# Reshaping a minibinder's interface with a TenI domain protein

The starting design is a 79-residue minibinder with four helices. It rests on its target, a thiamine phosphate synthase/TenI domain-containing protein from Nocardia terpenica, mainly through helices 2 and 4 and its two terminal loops.

Target: MPVSTDRDSRLPALYPITPAWVAPDQRGGLVRCIEAELRSGVGLLRIRLPLWAGDLVRDLASELSASVEAACARITLDADIPGAQALGGGFGVHLAARQLAGLDERPLPPGRLVGASCHSEQELEHALRLGADFVTLSPVAPTASHPDAEPLGWNRFRQLIAGYPLPVYALGGMTPDQLTEARRYGAHGVAGIRAFWRSTVE

Starting design: MLEDEVDSRELARKFRDGEPLTRAERRLLVSVQQAYMREKLGINNPTDEEARAFLRETANSPEMKEKLVKFMEKVFSEN

This is the structural model for those sequences.
């Protein structure tokens, strides 16, 4: 099967990411928030819950399967290739940079999304060779979560992705209001956490 | 959940510097320690009490403190 097309314009412009500080005892509220986003039309979402044991993340994703299918949406699991394989359907994987460096082959069959976190020209090229469907490129702007990282800035962002054939989401200090600006610099869209969610977990 | 009651950068800095933590910051730090114990130490299902005990020992070890701070920074980074 061929890899996902190099012009997959069907990918949404916004790529929300679950907040890393959500604790497992808030699972019920998180499910309701994700389902509300799916009902509102969100078509792509990254589950990244680093404080959760991996089996709990898979349980959460499994609970969402019917809602994902009903919305015709796609969810990427952070770093969890076996979890994405087991869940099937609308579930893909979002590869961490260190995973990307260790992979020689696309880890999921065509039709299941493979995204990758990139921070450099080398990682961008590797994601392309691997057959990823899209990438994030970060950090674009100054961000509290990366106090020691120097942001790329839009000029360097544009330079890195010039001629790059995969969709690129700008990540790091982004809000949905910056979509028009990000596209001017060559991004397919923007990814982020706080400003990308309309619901509050209860 | 989508409101940041705790600034993750501030938590890492306050822990590194030994500054007093708020109740919300302490709760989040316990969750971070549990994740560290599970991921880096192979300890399944650490309790809150176990994590708090481990944090007290970590706070008195510059080497272990720095390891937890780096883990926390990775956990909360937008990657």
């Amino acid at each position: 099967m061929p890899v996902s097309t190099d012009r997959d314009s069907r990918l949404p412009a916004l790529y929300p990411i679950t907040p890393a500080w959500v604790a497992p005892d808030q699972r019920g509220g998180l499910v309701r928030c994700i389902e509300a986003e799916l009902r509102s039309g969100v078509g792509l979402l990254r589950i990244r819950l680093p404080l959760w044991a991996g089996d709990l993340v898979r349980d959460l994703a499994s609970e969402l399967s019917a809602s994902v299918e009903a919305a015709c949406a796609r969810i990427t699991l952070d770093a969890d290739i076996p979890g994405a394989q087991a869940l099937g359907g609308g579930f893909g994987v979002h590869l961490a940079a260190r995973q990307l460096a260790g992979l020689d082959e696309r880890p999921l069959p065509p039709g299941r999304l493979v995204g990758a976190s990139c921070h450099s020209e080398q990682e961008l090229e590797h994601a392309l060779r691997l057959g990823a469907d899209f990438v994030t490129l970060s950090p674009v702007a100054p961000t509290a979560s990366h106090p020691d990282a120097e942001p790329l800035g839009w000029n360097r962002f544009r330079q890195l992705i010039a001629g790059y054939p995969l969709p690129v989401y700008a990540l790091g200090g982004m809000t949905p209001d910056q979509l028009t600006e990000a596209r001017r610099y060559g991004a397919h869209g923007v990814a982020g956490i706080r400003a990308f969610w309309r619901s509050t977990v209860e | 959940m989508l409101e940041d009651e705790v600034d993750s950068r501030e938590l890492a800095r306050k822990f590194r510097d030994g500054e007093p933590l708020t109740r919300a910051e302490r709760r989040l730090l316990v969750s971070v320690q549990q994740a560290y114990m599970r991921e880096k130490l192979g300890i399944n299902n650490p309790t809150d009490e176990e994590a708090r005990a481990f944090l007290r020992e970590t706070a008195n070890s510059p080497e272990m403190k720095e390891k937890l701070v780096k883990f926390m920074e990775k956990v909360f980074s937008e990657n």

The binder's M1 and L2 lie on a mostly nonpolar patch that includes target P19, V22, L30 and C33. Helices 2 and 4 cover target W21 and L51, while the binder's tail, S77 to N79, reaches target R46, H146 and G173.

All structures and outcomes here are model predictions, untested by experiment. Each mutant carries swaps in the binder and is compared with the parent sequence, meaning the best design so far.

## Mutant 1

What do R9Q and V75I do together?

Prediction: The mutant scores above the starting design. In helix 1, Q9 keeps arginine's contact with target A144 and adds S145. In helix 4, I75 retains a backbone hydrogen bond to target R48 and packing against P50, but leaves L51. These small changes do not reveal which swap helps. Both enter the parent sequence.

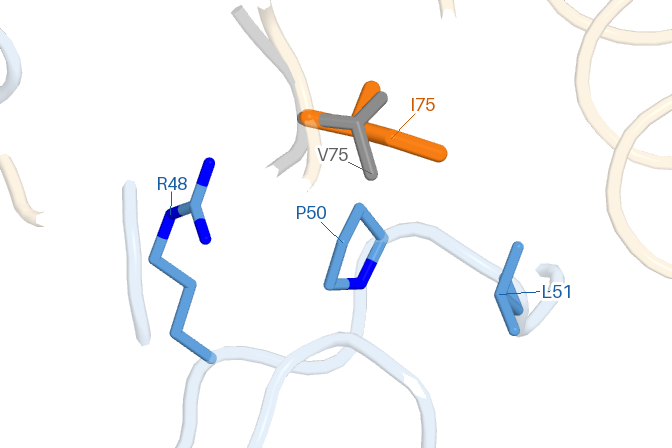
V75I beside target R48, P50 and L51, with the old side chain gray, the new one orange and target residues blue. The close-ups each come from a single predicted structure, whose polar contacts are dashed; the discussion ignores those that don't recur across predictions.

## Mutant 2

How do L28F, F76R, S77T and E78D fare?

Prediction: They score far below the parent sequence. The pose shifts, and R76 meets target P147 instead of A20 and W21, which the phenylalanine covered. D78, one carbon shorter than glutamate, loses hydrogen bonds to target T143, S145 and G173. These losses plausibly outweigh F28's added contacts with target A23 and L51.

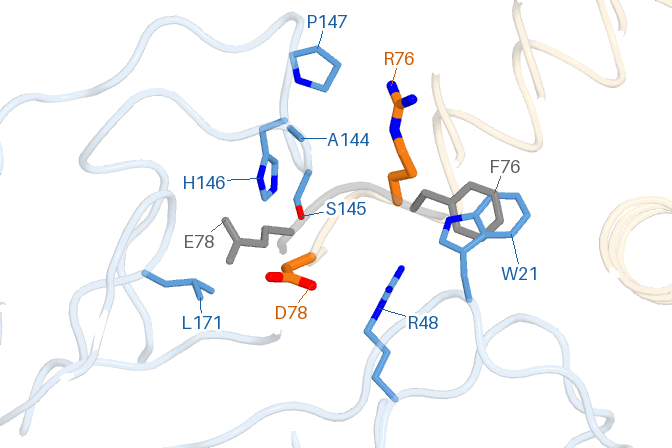
E78D and F76R among target W21, R48, S145, H146 and P147.

## Mutant 3

What follows from L28E, S31A, R38K and K74M?

Prediction: This set scores far below the parent sequence, and the binder cannot be placed reliably. Previously, L28 lay against target W21, S31 against target L51, and R38 hydrogen-bonded to the target backbone at P50 and W52. A charge beside the tryptophan, or lysine's more limited hydrogen bonding, may be responsible.

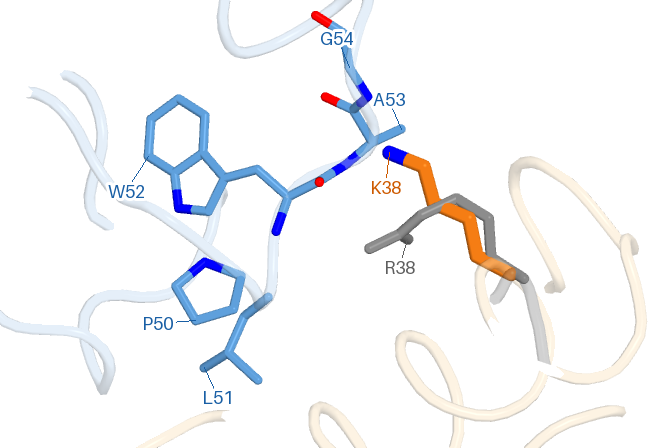
R38K laid onto the parent's pose, near target P50, L51, W52 and A53.

## Mutant 4

Where does M1E with I75V land?

Prediction: It scores below the parent sequence. M1 packed against target C33 and W197, whereas E1 only grazes target G29 and R32. V75 keeps the same partners as isoleucine. Lost nonpolar packing at the N-terminus is a likely cost, though the smaller valine may also matter.

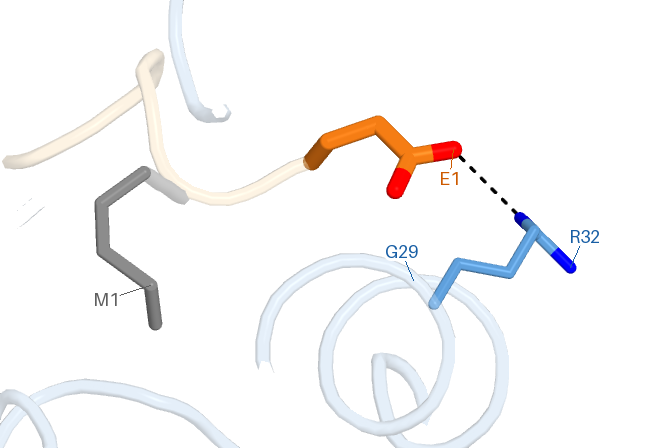
M1E near target G29 and R32, with the old binder laid onto the new pose.

## Mutant 5

What happens with L28V, R38T, E78Y and N79H?

Prediction: The score falls far below that of the parent sequence. The binder shifts, and the short T38 makes no lasting contact where arginine bonded to the target backbone. Y78 still lies against target L171 and I193 but lacks glutamate's bonds to T143 and G173. H79 loses the bond to target H119. Losing polar anchors at two sites probably contributes.

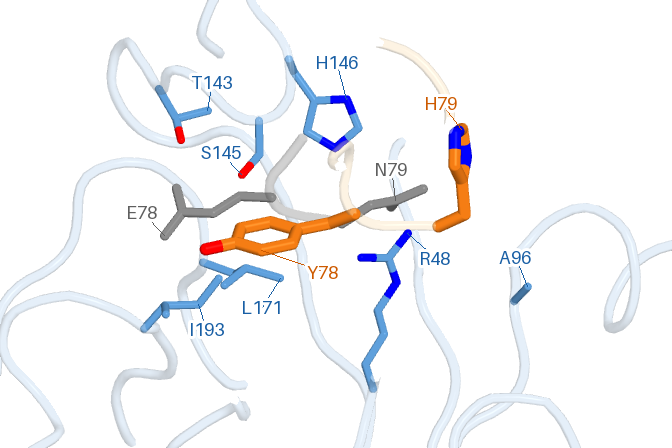
E78Y and N79H with target R48, T143, S145, H146, L171 and I193.

## Mutant 6

How does the design respond to M1F, L2N, A35W and F76M?

Prediction: It scores far below the parent sequence, with no dependable pose. All four original residues made nonpolar contacts, including L2 with target V22 and L30, and A35 with target L51. Asparagine may be too polar for the first site and tryptophan too bulky for the second, but neither idea is tested alone.

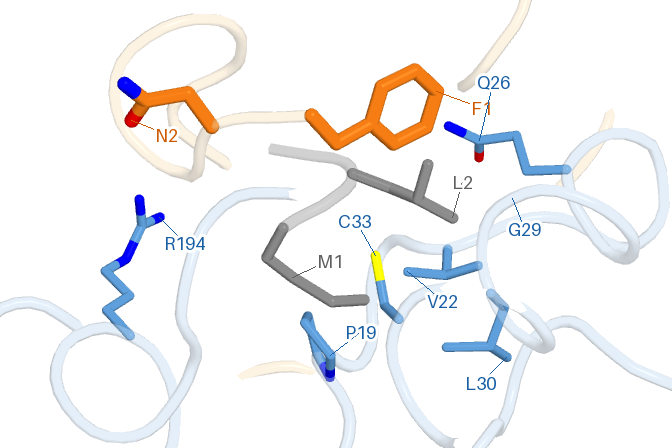
M1F and L2N laid onto the parent's pose, near target P19, V22, L30 and C33.

## Mutant 7

What comes of L2F, S8T, E39K and F54E?

Prediction: Together they score above the parent sequence. F2 keeps leucine's contacts with target V22 and L30 and extends to P19 and C33, suggesting that a ring fills this patch better. T8 settles against target W21, which serine only brushed. K39 hydrogen-bonds to the backbone of target P50, where glutamate had no stable partner. Position 54 makes no lasting contact either way. The credit cannot be divided, and all four swaps join the parent sequence.

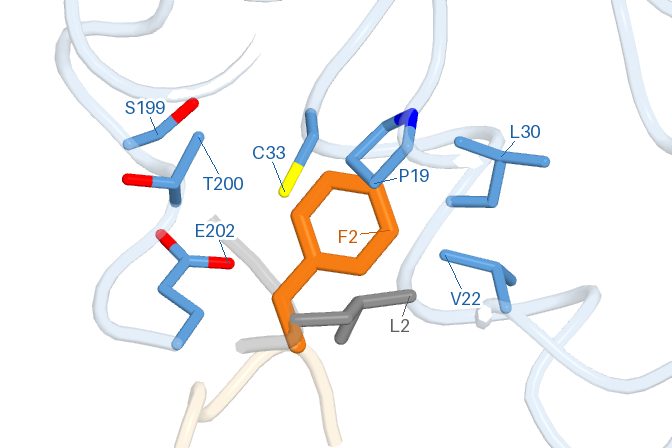
L2F beside target P19, V22, L30 and C33.

## Mutant 8

What is the effect of M1S and R23P?

Prediction: The mutant scores about level with the parent sequence, which is kept. With F2 on the nonpolar patch, M1 only skims target Q26, so there is probably little packing left to lose. S1 is similarly loose, and neither residue at 23 holds on to the target.

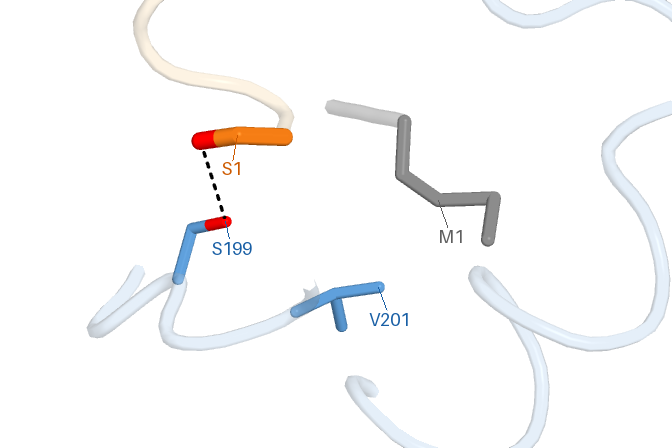
M1S near target S199 and V201, with the old binder laid onto the new pose.

## Mutant 9

How do L28H, S31L, F76Y and N79W compare with the parent sequence?

Prediction: They score far below it. W79 trades a backbone hydrogen bond to target R46 for broad packing that includes H146 and L171, and L31 also gains neighbours. H28 and Y76 stay against target W21 but bring polar groups, which may suit that surface poorly. Extra packing does not ensure a higher score.

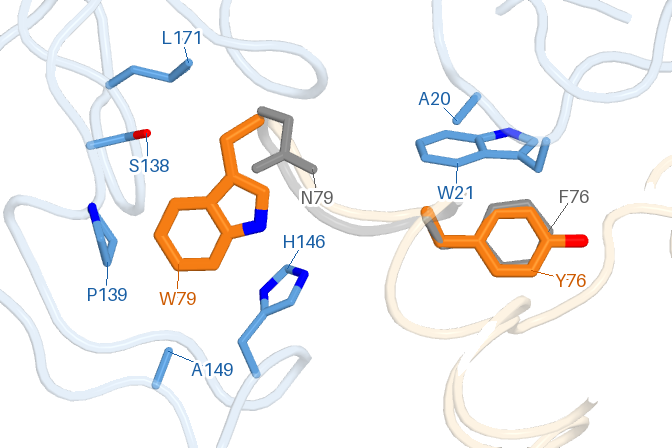
N79W and F76Y with target A20, W21, S138, P139, H146 and L171.

## Mutant 10

What do F2W and S77N change?

Prediction: The pair scores below the parent sequence. W2 keeps all of phenylalanine's partners and adds target W21. N77 loses serine's contact with target H146, and the neighbouring E78 loses its bonds to target H146 and G173. The disturbed tail is a plausible cause, although tryptophan could also be too large.

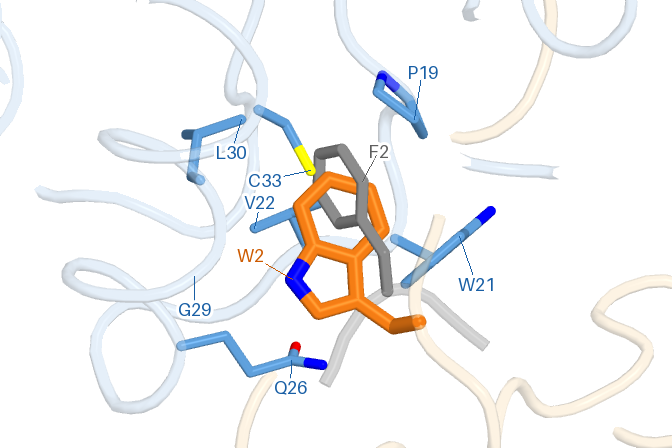
F2W beside target P19, W21, V22, L30 and C33.

## Mutant 11

Where do Q9N and E78S leave the design?

Prediction: It scores below the parent sequence. N9 gives up glutamine's hydrogen bond to the backbone of target A144, and S78 lacks the bonds that E78 made to target S145, H146 and G173. Both side chains are shorter, so reach may matter at either position.

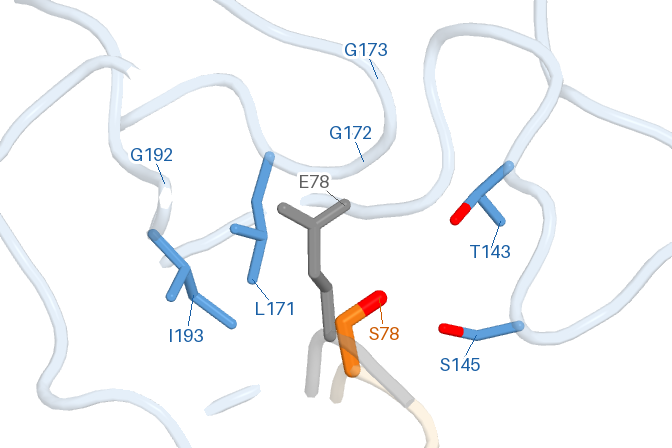
E78S among target T143, S145, L171, G173 and I193.

## Mutant 12

What results from Q9E, S31E, I75V and F76L?

Prediction: The result is a score far below that of the parent sequence. Residue 31 moves from target L51 to A23, while the binder's R38 and N79 lose bonds to target W52 and R46, respectively. Yet E9, V75 and L76 keep their old packing partners, so the contacts do not fully explain the size of the drop.

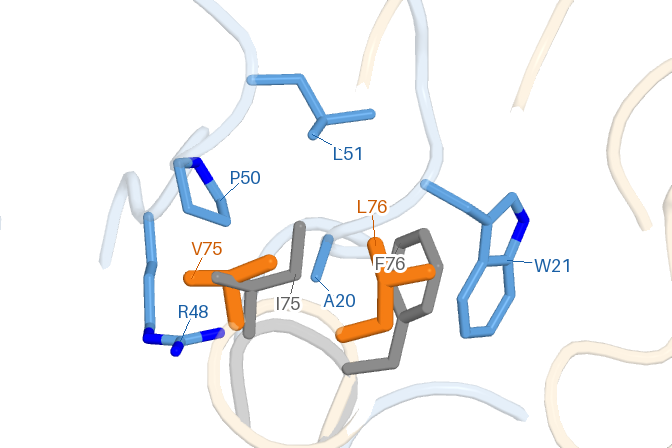
I75V and F76L with target A20, W21, R48, P50 and L51.

## Mutant 13

How do E3Y, Q9R, I75V and E78D perform?

Prediction: This combination scores far below the parent sequence. R9 loses the hydrogen bond to target A144, and D78 exchanges bonds to target S145, H146 and G173 for a backbone bond to R48. Aspartate keeps the charge but seems to lack the reach. Y3, replacing a loosely held glutamate, lands on target P19, W21 and V22, perhaps competing with the binder's F2, which loses P19.

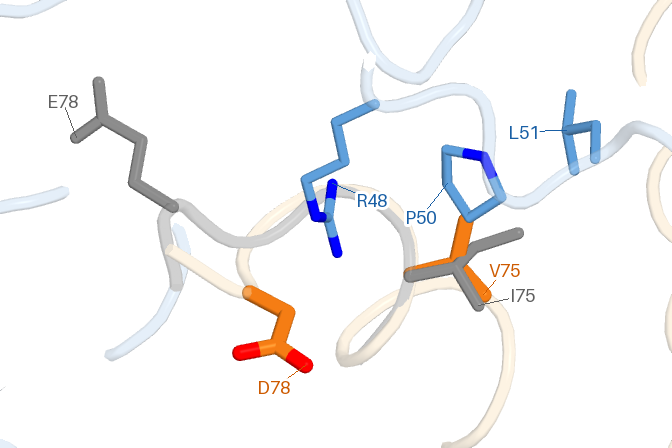
E78D and I75V near target R48, P50 and L51, with the old binder laid onto the new pose.

## Mutant 14

What about K39V with N79D?

Prediction: The score roughly matches that of the parent sequence, so neither swap is carried forward. V39 loses lysine's bond to target P50. D79 replaces a backbone hydrogen bond to target R46 with a salt bridge, and adds a bond to S117. Gain and loss may cancel, or both may be small.

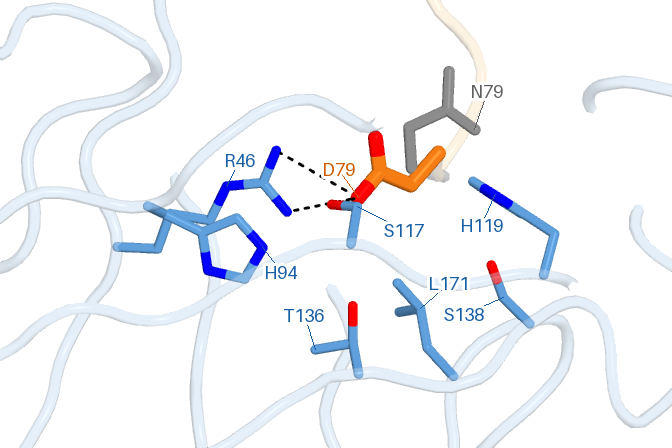
N79D among target R46, S117, H119 and L171.

## Mutant 15

What happens with F2Y, E3W, F76Y and E78W?

Prediction: The mutant scores far below the parent sequence. W3 takes over F2's nonpolar patch, and Y2 moves to target S199. Y76 keeps phenylalanine's partners. W78 packs widely but loses the bonds to target S145, H146 and G173, suggesting that bulk is a poor substitute for glutamate's hydrogen bonding.

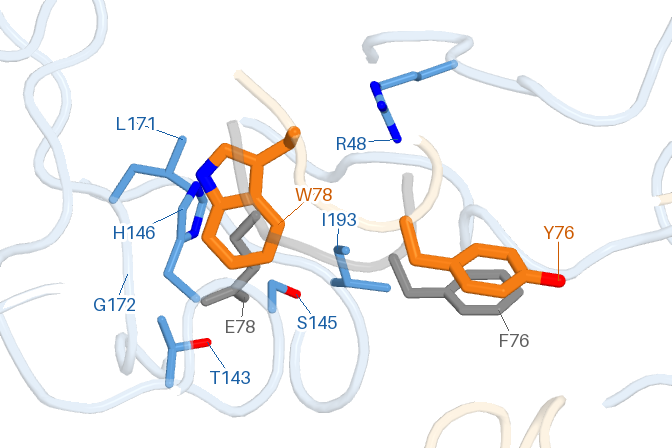
E78W and F76Y with target T143, S145, H146, L171 and I193.

## The final design and what the target wants

Mutant 7 is the best overall. It carries L2F, S8T, R9Q, E39K, F54E and V75I, scores far above the start, and has a confidently predicted interface.

Final design: MFEDEVDTQELARKFRDGEPLTRAERRLLVSVQQAYMRKKLGINNPTDEEARAELRETANSPEMKEKLVKFMEKIFSEN

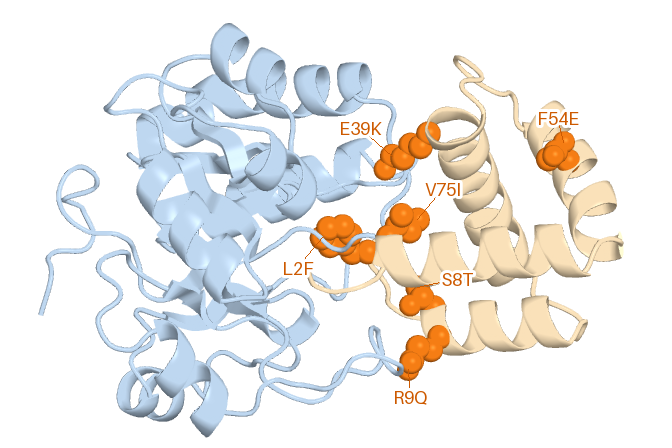
The final complex, with the target pale blue, the binder pale orange and side chains that differ from the start as orange spheres.

The predictions favor nonpolar cover in two areas. One is the target's P19, V22, L30 and C33 patch, met by phenylalanine at binder position 2. The other surrounds target W21, P50 and L51, met by the binder's L28, V32, A35, I75 and F76.

They also favor polar side chains long enough to reach the target backbone: Q9 to target A144, R38 to target L51 and W52, and E78 to target G173. Binder position 79 suits a compact polar residue near target R46, either asparagine or, at least alongside K39V, aspartate. Positions 1 and 23 appear tolerant once F2 is present.

The predictions disfavor shortening E78 or making it aromatic, replacing L28, R38 or F76, and returning I75 to valine. Every mutant with one of these swaps scores below its parent sequence, though each carries other swaps too, so these preferences remain inferences.